The target was an L-asparaginase from Flavobacteriaceae, possibly a single domain of the enzyme.

Target sequence: MITILTTGGTIEGLEYDKIDKAPEKAPISIEDHLSRIDIAPEYDIKEVFSKDSRFVNRRDRDLLLREIEFAENDKIIITHGTLTMVETALFLGKLNLDKTIVLTGAFVLGTDPKTDAFENLSFALTKVSSVEKGVYIAMHQTLFPWNNVQKNMQENRFENIKK

Starting nanobody (VHH), numbered sequentially along the chain: EVQLLESGGGEVQPGGSLRLSCAASGFTISSYLTSWYRQAPGKQREWVSTISALGFTEYAESVKGRFTISRDNAKNTLYLQMSSLRAEDTAVYYCARVRRGGSIPYSGSADVWGQGTLVTVKP

Modelled complex:
């Protein structure tokens, strides 16, 4: 059993510059992505907030932390925008929570047929059930521990800090 | 041996206040979600409040703004400060440890219970 906490981002098809001006939407829910997975684990899902991750602040991270602690399950997936995903992972990782927490997102808009959202989410679901307790980012078919990850802004990818 | 022992119940007038205590032994209270429940005569046990390991709190709507859950980690003790008490708050109050993987309002998630302490609010 897995708890999925959603916070917005391109994985949901949200375009940030347009979302602020025109809340017209054709978003895709995380549940829609999950329906395309042949063998999905049992999950529950809750929206914590819906923001461009550039604007995620300490209060938002405290709300996320509250939901993590009150979640029924010890296996948590967080869908999050990529720009500040590392900051959120660091915030959670320093707390040494007794949970397995995997953050993921997408670089290509979730509503785009070429989105990476499906692959990233599918990978996160696989890994959250198989790794030891801790905080991770799952992107690019790679699982990064919270304390060994950075976003390469020029290449628009996540990578290890060490080695 | 894991135990929870409540105290502080009694009789009080409407609008009054009481503070309940729950001493925990055999486990560290700050490592679990810990809760207060209550059971009025002839009713099913209902959730009142929970405090998380990191100190986040949640309350049943019926007590929000009137009750405060807290704990003292050094004394390994859970508290419920009750104020603005009403006749409908009359019940036996139980402290409970929530089992990991449990849900706080409606799942029967508690794996350890105290014996309970009676609170009576007279009309």
């Amino acid at each position: 059993m897995i708890t999925i906490l959603t916070t917005g981002g391109t994985i949901e098809g949200l375009e940030y510059d347009k979302i602020d001006k025109a809340p017209e939407k054709a978003p895709i829910s995380i549940e829609d992505h999950l329906s395309r997975i042949d063998i999905a684990p049992e999950y529950d899902i809750k929206e914590v907030f819906s923001k461009d991750s550039r604007f995620v602040n300490r209060r938002d991270r405290d709300l996320l932390l509250r939901e993590i602690e009150f979640a029924e399950n010890d296996k948590i997936i967080i869908t999050h925008g990529t720009l500040t995903m590392v900051e959120t992972a660091l915030f959670l990782g320093k707390l040494n929570l007794d949970k397995t927490i995997v953050l993921t997102g997408a670089f290509v808009l979730g509503t785009d047929p070429k989105t990476d959202a499906f692959e990233n989410l599918s990978f996160a679901l696989t890994k959250v059930s198989s790794v030891e307790k801790g905080v991770y980012i799952a992107m690019h078919q790679t699982l990064f521990p919270w304390n060994n990850v950075q976003k390469n802004m020029q290449e628009n990818r996540f990578e290890n800090i060490k080695k | 041996e894991v135990q929870l022992l409540e105290s502080g119940g009694g009789e009080v007038q409407p609008g009054g206040s009481l503070r309940l205590s729950c001493a925990a032994s055999g486990f560290t209270i700050s490592s679990y979600l810990t809760s207060w429940y209550r059971q009025a005569p002839g009713k099913q046990r209902e959730w009142v409040s929970t405090i998380s390991a990191l100190g986040f709190t949640e309350y049943a709507e019926s007590v929000k703004g009137r009750f405060t859950i807290s704990r003292d980690n050094a004394k390994n003790t859970l508290y419920l400060q009750m104020s603005s008490l009403r006749a409908e708050d009359t019940a036996v109050y139980y402290c409970a440890r929530v089992r990991r993987g449990g849900s706080i309002p409606y799942s029967g998630s508690a794996d350890v219970w105290g014996q309970g302490t009676l609170v009576t609010v007279k009309p």

All structures were computed, and the changes in binding inferred from them have not been checked by experiment.

The first mutant, G101N/G102S, ranked worse than the starting design, which remained the parent. Both CDR3 glycines had lain at the edge of the interface, Gly101 grazing target Glu72 and Gly102 grazing target Ala71 and Glu72. The mutant could not be placed reliably on the target. Such light contacts do not explain the decline, although the loop may have lost useful flexibility.

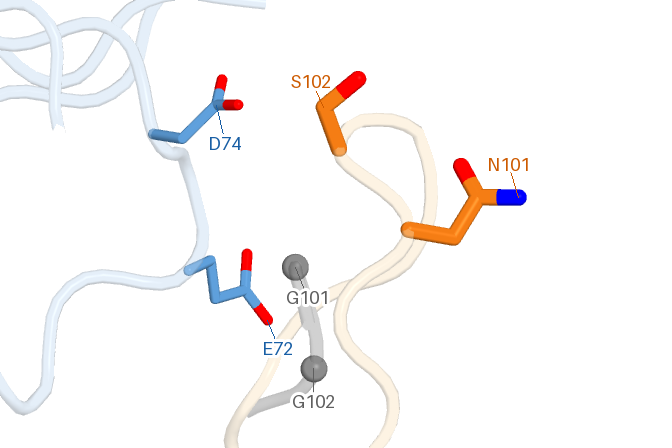
G101N/G102S laid onto the parent's pose near target Glu72 and Asp74, with old side chains in gray, new ones in orange and target residues in blue. Here and below, any dashes link polar atoms that lie close in one sampled model; the text counts only contacts that most of the models share.

With S52R/L54H in CDR2, predicted binding was far weaker. In the parent, Ser52 hydrogen-bonded to target Glu69 and lay against Glu69 and Phe70, while binder Leu54 touched target Leu65 and Glu69 and bonded to the latter through its backbone. No dependable pose emerged for the mutant. Arginine might seem a natural partner for a glutamate, but it may have been too long for this site, and histidine made position 54 more polar beside a target leucine.

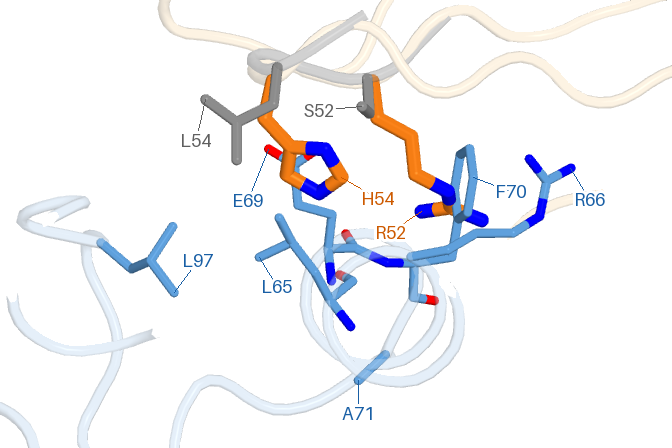
S52R/L54H superimposed on the parent's pose, with target Leu65, Glu69 and Phe70 among the surrounding residues.

A53K/G102F left computed binding about the same and was not retained. In CDR2, Ala53 had only brushed target Glu69. The lysine also reached toward target Leu97 and Asp98, but formed no salt bridge. In CDR3, Phe102 made only glancing contact with target Glu72, so neither larger side chain found a firm partner.

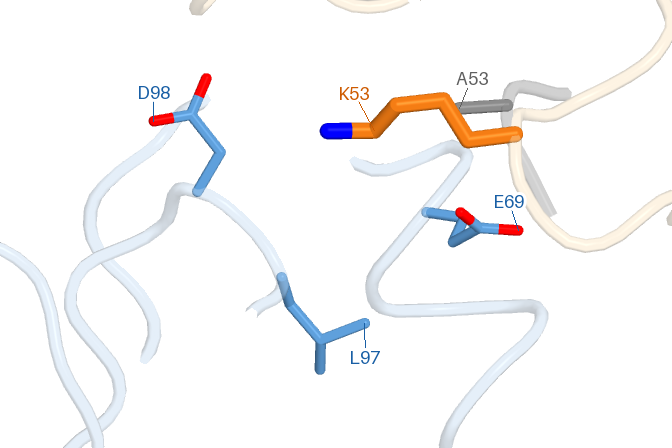
A53K with target Glu69, Leu97 and Asp98.

The L33F/P105K mutant ranked better and became the parent. In CDR1, Leu33 had rested against target Phe70, and the broader phenylalanine ring covered Glu69 as well. Position 105 in CDR3 had no persistent target contact as either proline or lysine. Elsewhere, binder Thr50 lost its contact with target Phe70, and binder Arg100 lost its salt bridge to target Asp98. The wider packing of Phe33 was a plausible source of the gain, but the mutations were not tested separately.

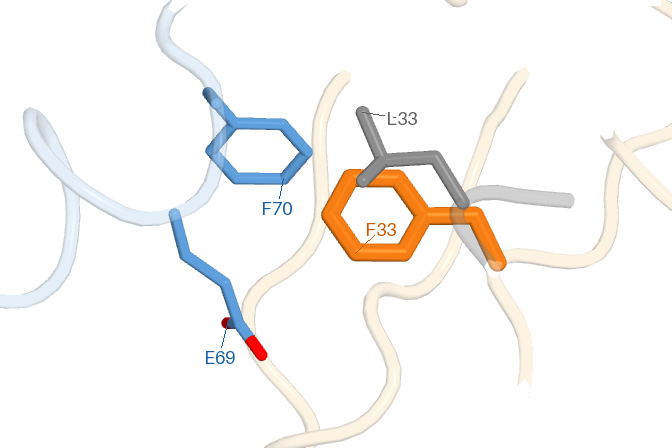
L33F beside target Glu69 and Phe70.

A53R/L54F made predicted binding stronger, and both CDR2 mutations were carried forward. Phe54 kept the leucine's contacts with target Leu65 and Glu69, including the backbone hydrogen bond, and extended to target Leu95 and Leu97. Binder Arg53 bonded to Glu69 through its own backbone, where alanine had scarcely made contact, and binder Phe56 gained packing against target Asp62. The ring at position 54 appeared to span a hydrophobic patch formed by the target leucines, though either mutation could have contributed.

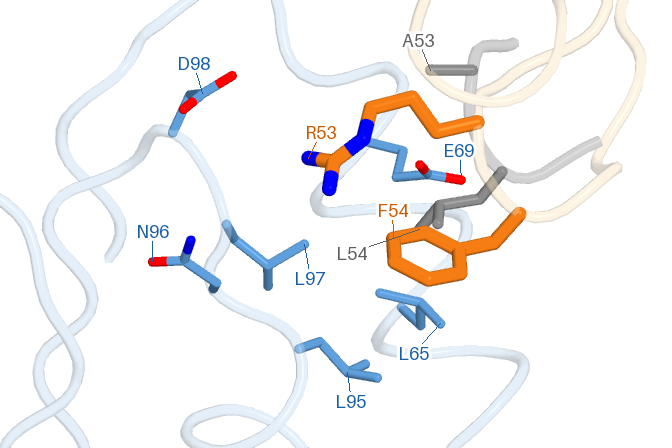
A53R/L54F with target Leu65, Glu69 and the stretch from Leu95 to Asp98.

F56L/T57S was far inferior by the score. In the parent's CDR2, Phe56 lay along a target helix, across Asp62, Leu65, Arg66 and Phe70, and the backbone of binder Thr57 hydrogen-bonded to target Arg66. The mutant's position on the target was uncertain. Because serine offers the same backbone groups as threonine, loss of the broad aromatic surface was the likelier cause.

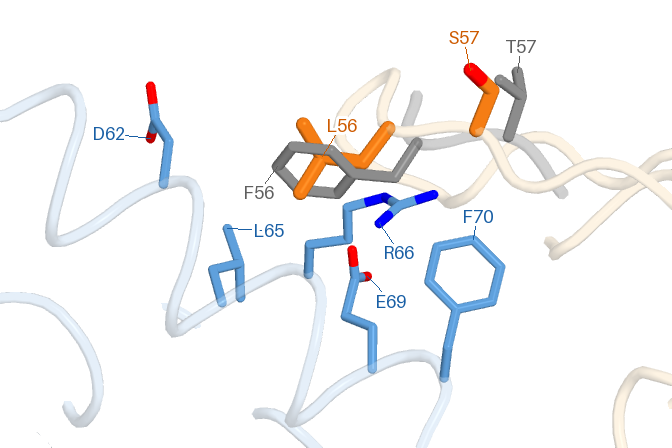
F56L/T57S with target Asp62, Leu65, Arg66, Glu69 and Phe70.

For F54L/T57Y, computed binding went down. Returning binder position 54 to leucine preserved the contacts with target Leu65 and Glu69 but gave up those with Leu95 and Leu97. Binder Tyr57 maintained the backbone hydrogen bond to target Arg66. This supported the view that the reach of Phe54 mattered, although a cost from the tyrosine could not be excluded.

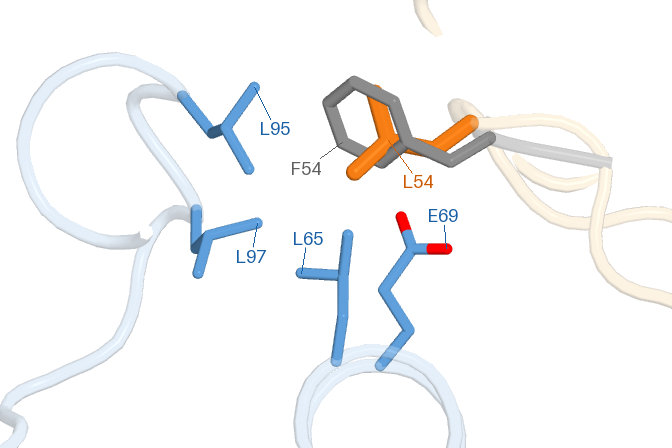
F54L with target Leu65, Glu69, Leu95 and Leu97.

The triple mutant S52N/E58W/S103K ranked far worse. Each mutation replaced a residue that made a polar contact in the parent: Ser52 hydrogen-bonded to target Glu69, Glu58 formed a salt bridge with target Arg66 while touching Phe70, and Ser103 in CDR3 hydrogen-bonded to target Glu72. Modeling gave no trustworthy arrangement of the complex. All the replacements were larger and might have crowded the interface, but their effects could not be separated.

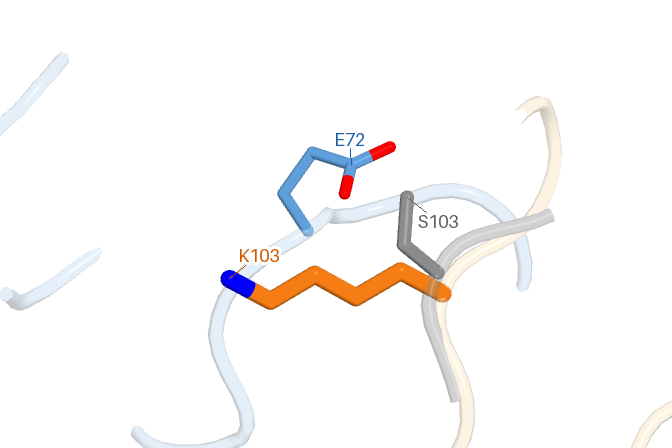
S103K laid onto the parent's pose near target Glu72.

S103G/I104S was about level with the parent by the score and was not adopted. The CDR3 loop lost both the hydrogen bond from Ser103 to target Glu72 and the packing of Ile104 against target Phe70. Meanwhile, binder Arg53 gained a hydrogen bond to the backbone of target Asn96. Either these CDR3 contacts contributed little, or the new bond offset their loss.

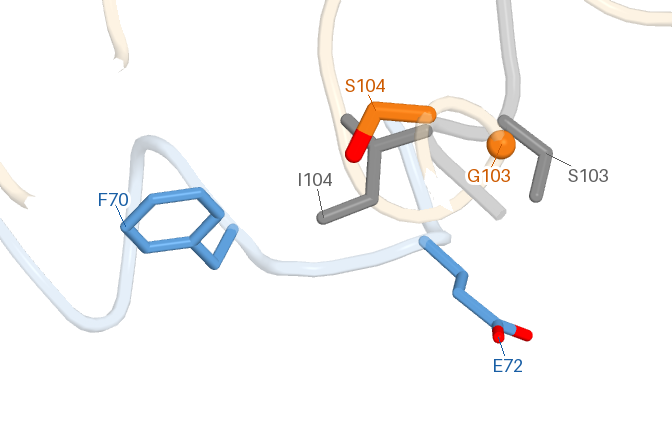
S103G/I104S with target Phe70 and Glu72.

S52M/R100N sent computed binding sharply down. Methionine removed the hydroxyl that binder Ser52 offered to target Glu69 and put a longer chain beside Phe70. Asparagine removed the charge of CDR3 Arg100, which in the model of the current parent again formed a salt bridge with target Asp98. The mutant had no well-defined binding mode, and either loss could have been responsible.

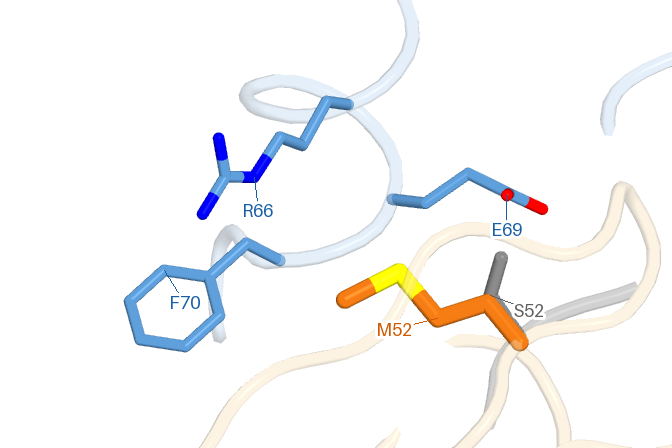
S52M with target Arg66, Glu69 and Phe70.

Predicted binding of S52D/F54L was much weaker than that of the parent, and no reliable complex was obtained. Aspartate would place a negative charge next to target Glu69, the hydrogen-bond partner of binder Ser52, so repulsion was a reasonable explanation. Leucine at binder position 54 had already failed to reach target Leu95 and Leu97 and probably added to the cost.

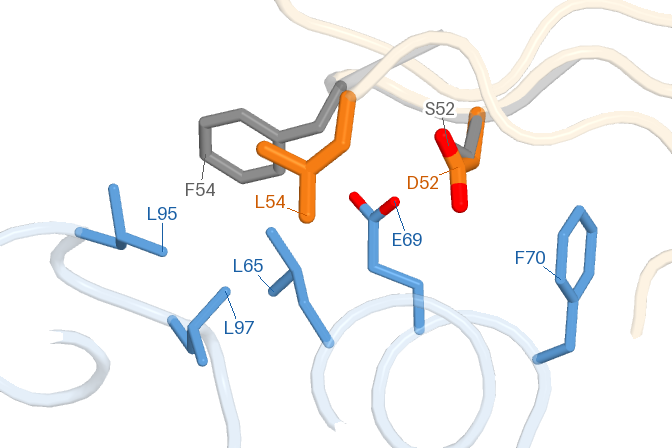
S52D/F54L overlaid on the parent's pose, with target Leu65, Glu69, Phe70, Leu95 and Leu97.

S52T/E58K/I104P was superior by the score and became the new parent. Unlike the earlier replacements at binder position 52, threonine remained small and kept a hydroxyl, preserving the hydrogen bond to target Glu69 and the packing against Glu69 and Phe70. Binder Lys58 still lay against Phe70 but lacked the glutamate's salt bridge to target Arg66. Binder Pro104 made no lasting contact, and Phe33 also lost touch with target Phe70.

Against these losses, binder Arg53 gained hydrogen bonds to the backbone of target Leu95 and Asn96, and binder Arg100 packed against target Asp98. The nanobody may have settled toward that segment of the target, though no single mutation could be credited.

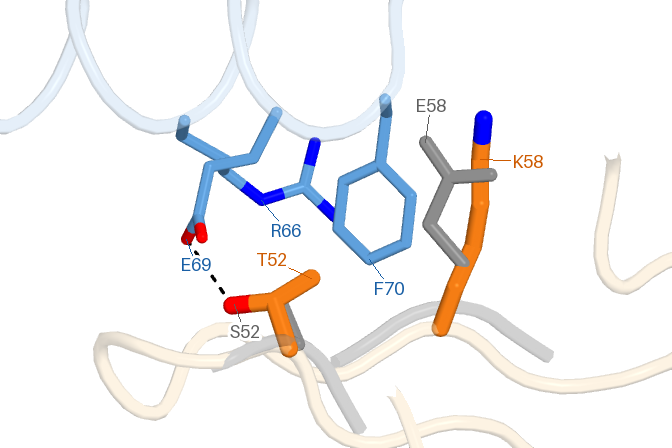
S52T/E58K with target Arg66, Glu69 and Phe70.

R53L/F54Y ranked far worse than this parent. Binder Tyr54 retained the phenylalanine's contacts and even added a hydrogen bond to the backbone of target Asn96. Binder Leu53 kept its own backbone bond to target Glu69, but its nonpolar side chain could not replace the arginine's bonds to the backbone of Leu95 and Asn96. The contacts therefore pointed to loss of the arginine, although burying the tyrosine hydroxyl near leucines may also have been costly.

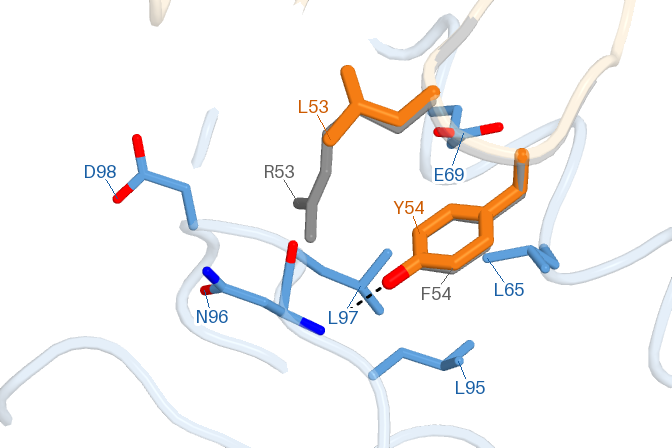
R53L/F54Y with target Leu65, Glu69 and residues Leu95 through Asp98.

With F33E/G55T, computed binding fell steeply. The parent's Phe33 had packed against target Glu69, which Gly55 in CDR2 only skimmed, and the mutant could not be positioned with confidence. Glutamate at position 33 would exchange an aromatic surface for a like charge beside Glu69. Threonine may also have strained the CDR2 turn, since glycine allows backbone angles that branched residues disfavor.

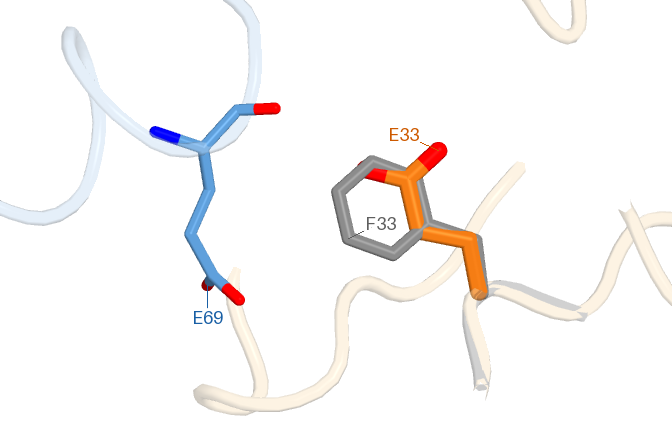
F33E laid onto the parent's pose beside target Glu69.

G102K/Y106K produced no appreciable change in predicted binding, and the parent was kept. Neither CDR3 position engaged the target consistently before or after mutation. Although the target site carried several acidic residues, adding positive charge without a direct partner brought no evident benefit.

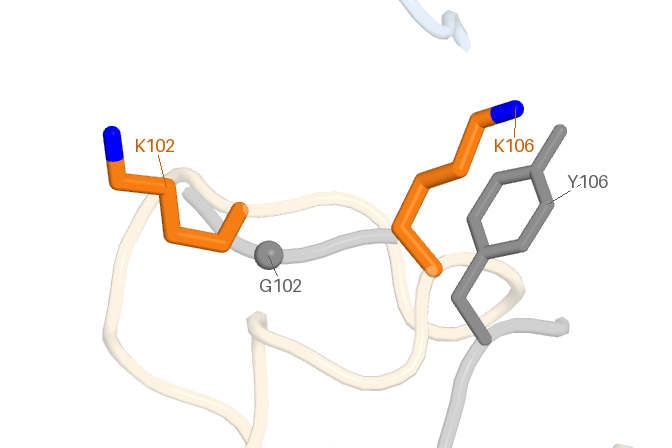
G102K/Y106K, with no target residue near enough to be drawn.

The Y32R/R99K/S103G mutant was inferior by the score. Binder positions 32 in CDR1 and 99 in CDR3 had no stable target contact in either design. Gly103 lost the serine's hydrogen bond to target Glu72, and the unmutated binder Arg100 lost both its packing and its salt bridge with target Asp98. Since S103G had been tolerated in an earlier parent, the other mutations may have acted indirectly by shifting the loop that presented Arg100.

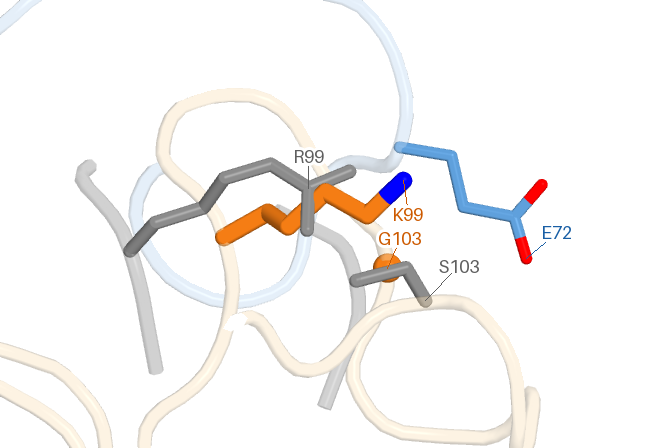
R99K/S103G with target Glu72.

F33R/T52Y/K58L gave far weaker predicted binding. In the parent, Phe33 rested on target Glu69, Lys58 on target Phe70, and Thr52 on both while hydrogen-bonding to Glu69. The mutant yielded no convincing pose. Tyrosine retains a hydroxyl but carries it much farther from the backbone, so it probably fitted poorly at position 52. The other mutations may have further disturbed the same patch.

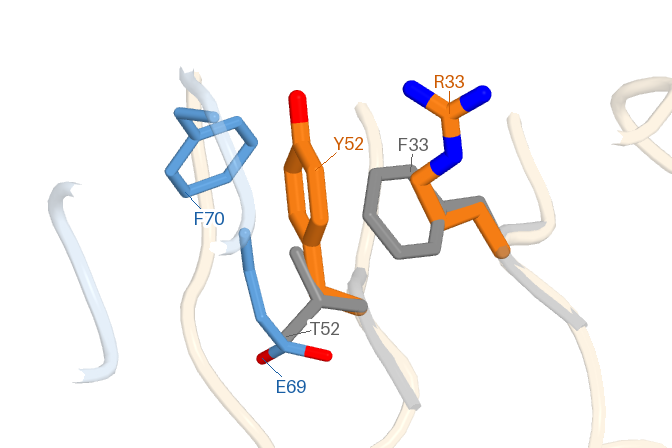
F33R/T52Y superimposed on the parent's pose, with target Glu69 and Phe70.

F54V/S103R ranked far worse, and its placement on the target was unresolved. Valine was probably too short to span target Leu65, Leu95 and Leu97 as binder Phe54 had done. Arginine replaced binder Ser103, which had hydrogen-bonded to target Glu72. Its charge suited that partner in principle, but its bulk may have contributed to the decline.

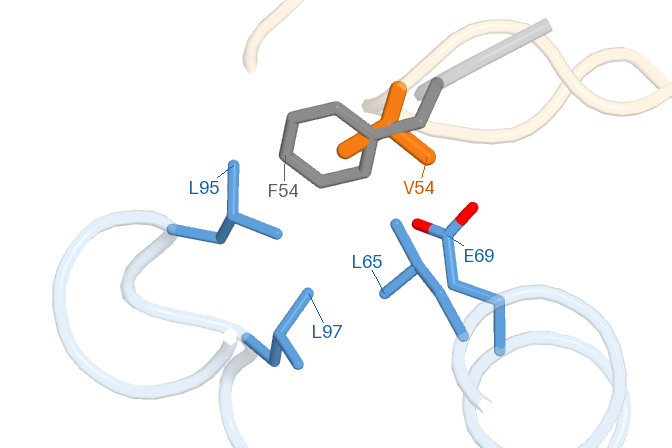
F54V with target Leu65, Glu69, Leu95 and Leu97.

The best design overall was the parent established by S52T/E58K/I104P, which carried L33F/S52T/A53R/L54F/E58K/I104P/P105K relative to the start. It ranked far better than the starting nanobody, and its interface was predicted with confidence.

Final sequence: EVQLLESGGGEVQPGGSLRLSCAASGFTISSYFTSWYRQAPGKQREWVSTITRFGFTKYAESVKGRFTISRDNAKNTLYLQMSSLRAEDTAVYYCARVRRGGSPKYSGSADVWGQGTLVTVKP

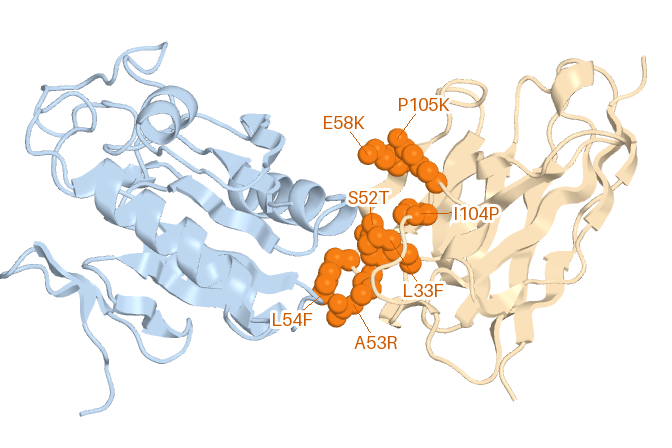
The whole final complex, with the target in pale blue, the binder in pale orange and side chains that differ from the start as orange spheres.

Taken together, the predictions favored a binder that used CDR2 to cover the target's helical face from Asp62 to Phe70 and to reach the neighboring Leu95 to Asp98 segment. Because mutations were always combined, the preferences of individual positions remained inferences. Binder position 52 suited a small hydroxyl residue, serine or threonine, bonded to target Glu69. Arginine at 53 supplied hydrogen bonds to the target backbone at Leu95 and Asn96. Phenylalanine was favored at 54 to span the target leucines, at 56 to lie along the helix, and at 33 in CDR1 to pack against Glu69. In support, the backbone of binder residue 57 bonded to target Arg66, binder Lys58 lay against target Phe70, and binder Arg100 paired with target Asp98. The salt bridge from position 58 and the contacts from 103 and 104 could be given up in some combinations.

The predictions disfavored mutants with bulky, charged or hydroxyl-free residues at binder position 52, smaller aliphatic residues at 54 or 56, a charge at 33, or leucine at 53 alongside tyrosine at 54. Extra bulk or positive charge at peripheral CDR3 positions 102 and 106 offered no computed advantage. Against this target, a close fit around Glu69, Phe70 and the adjacent leucines appeared to matter more than opposite charge alone.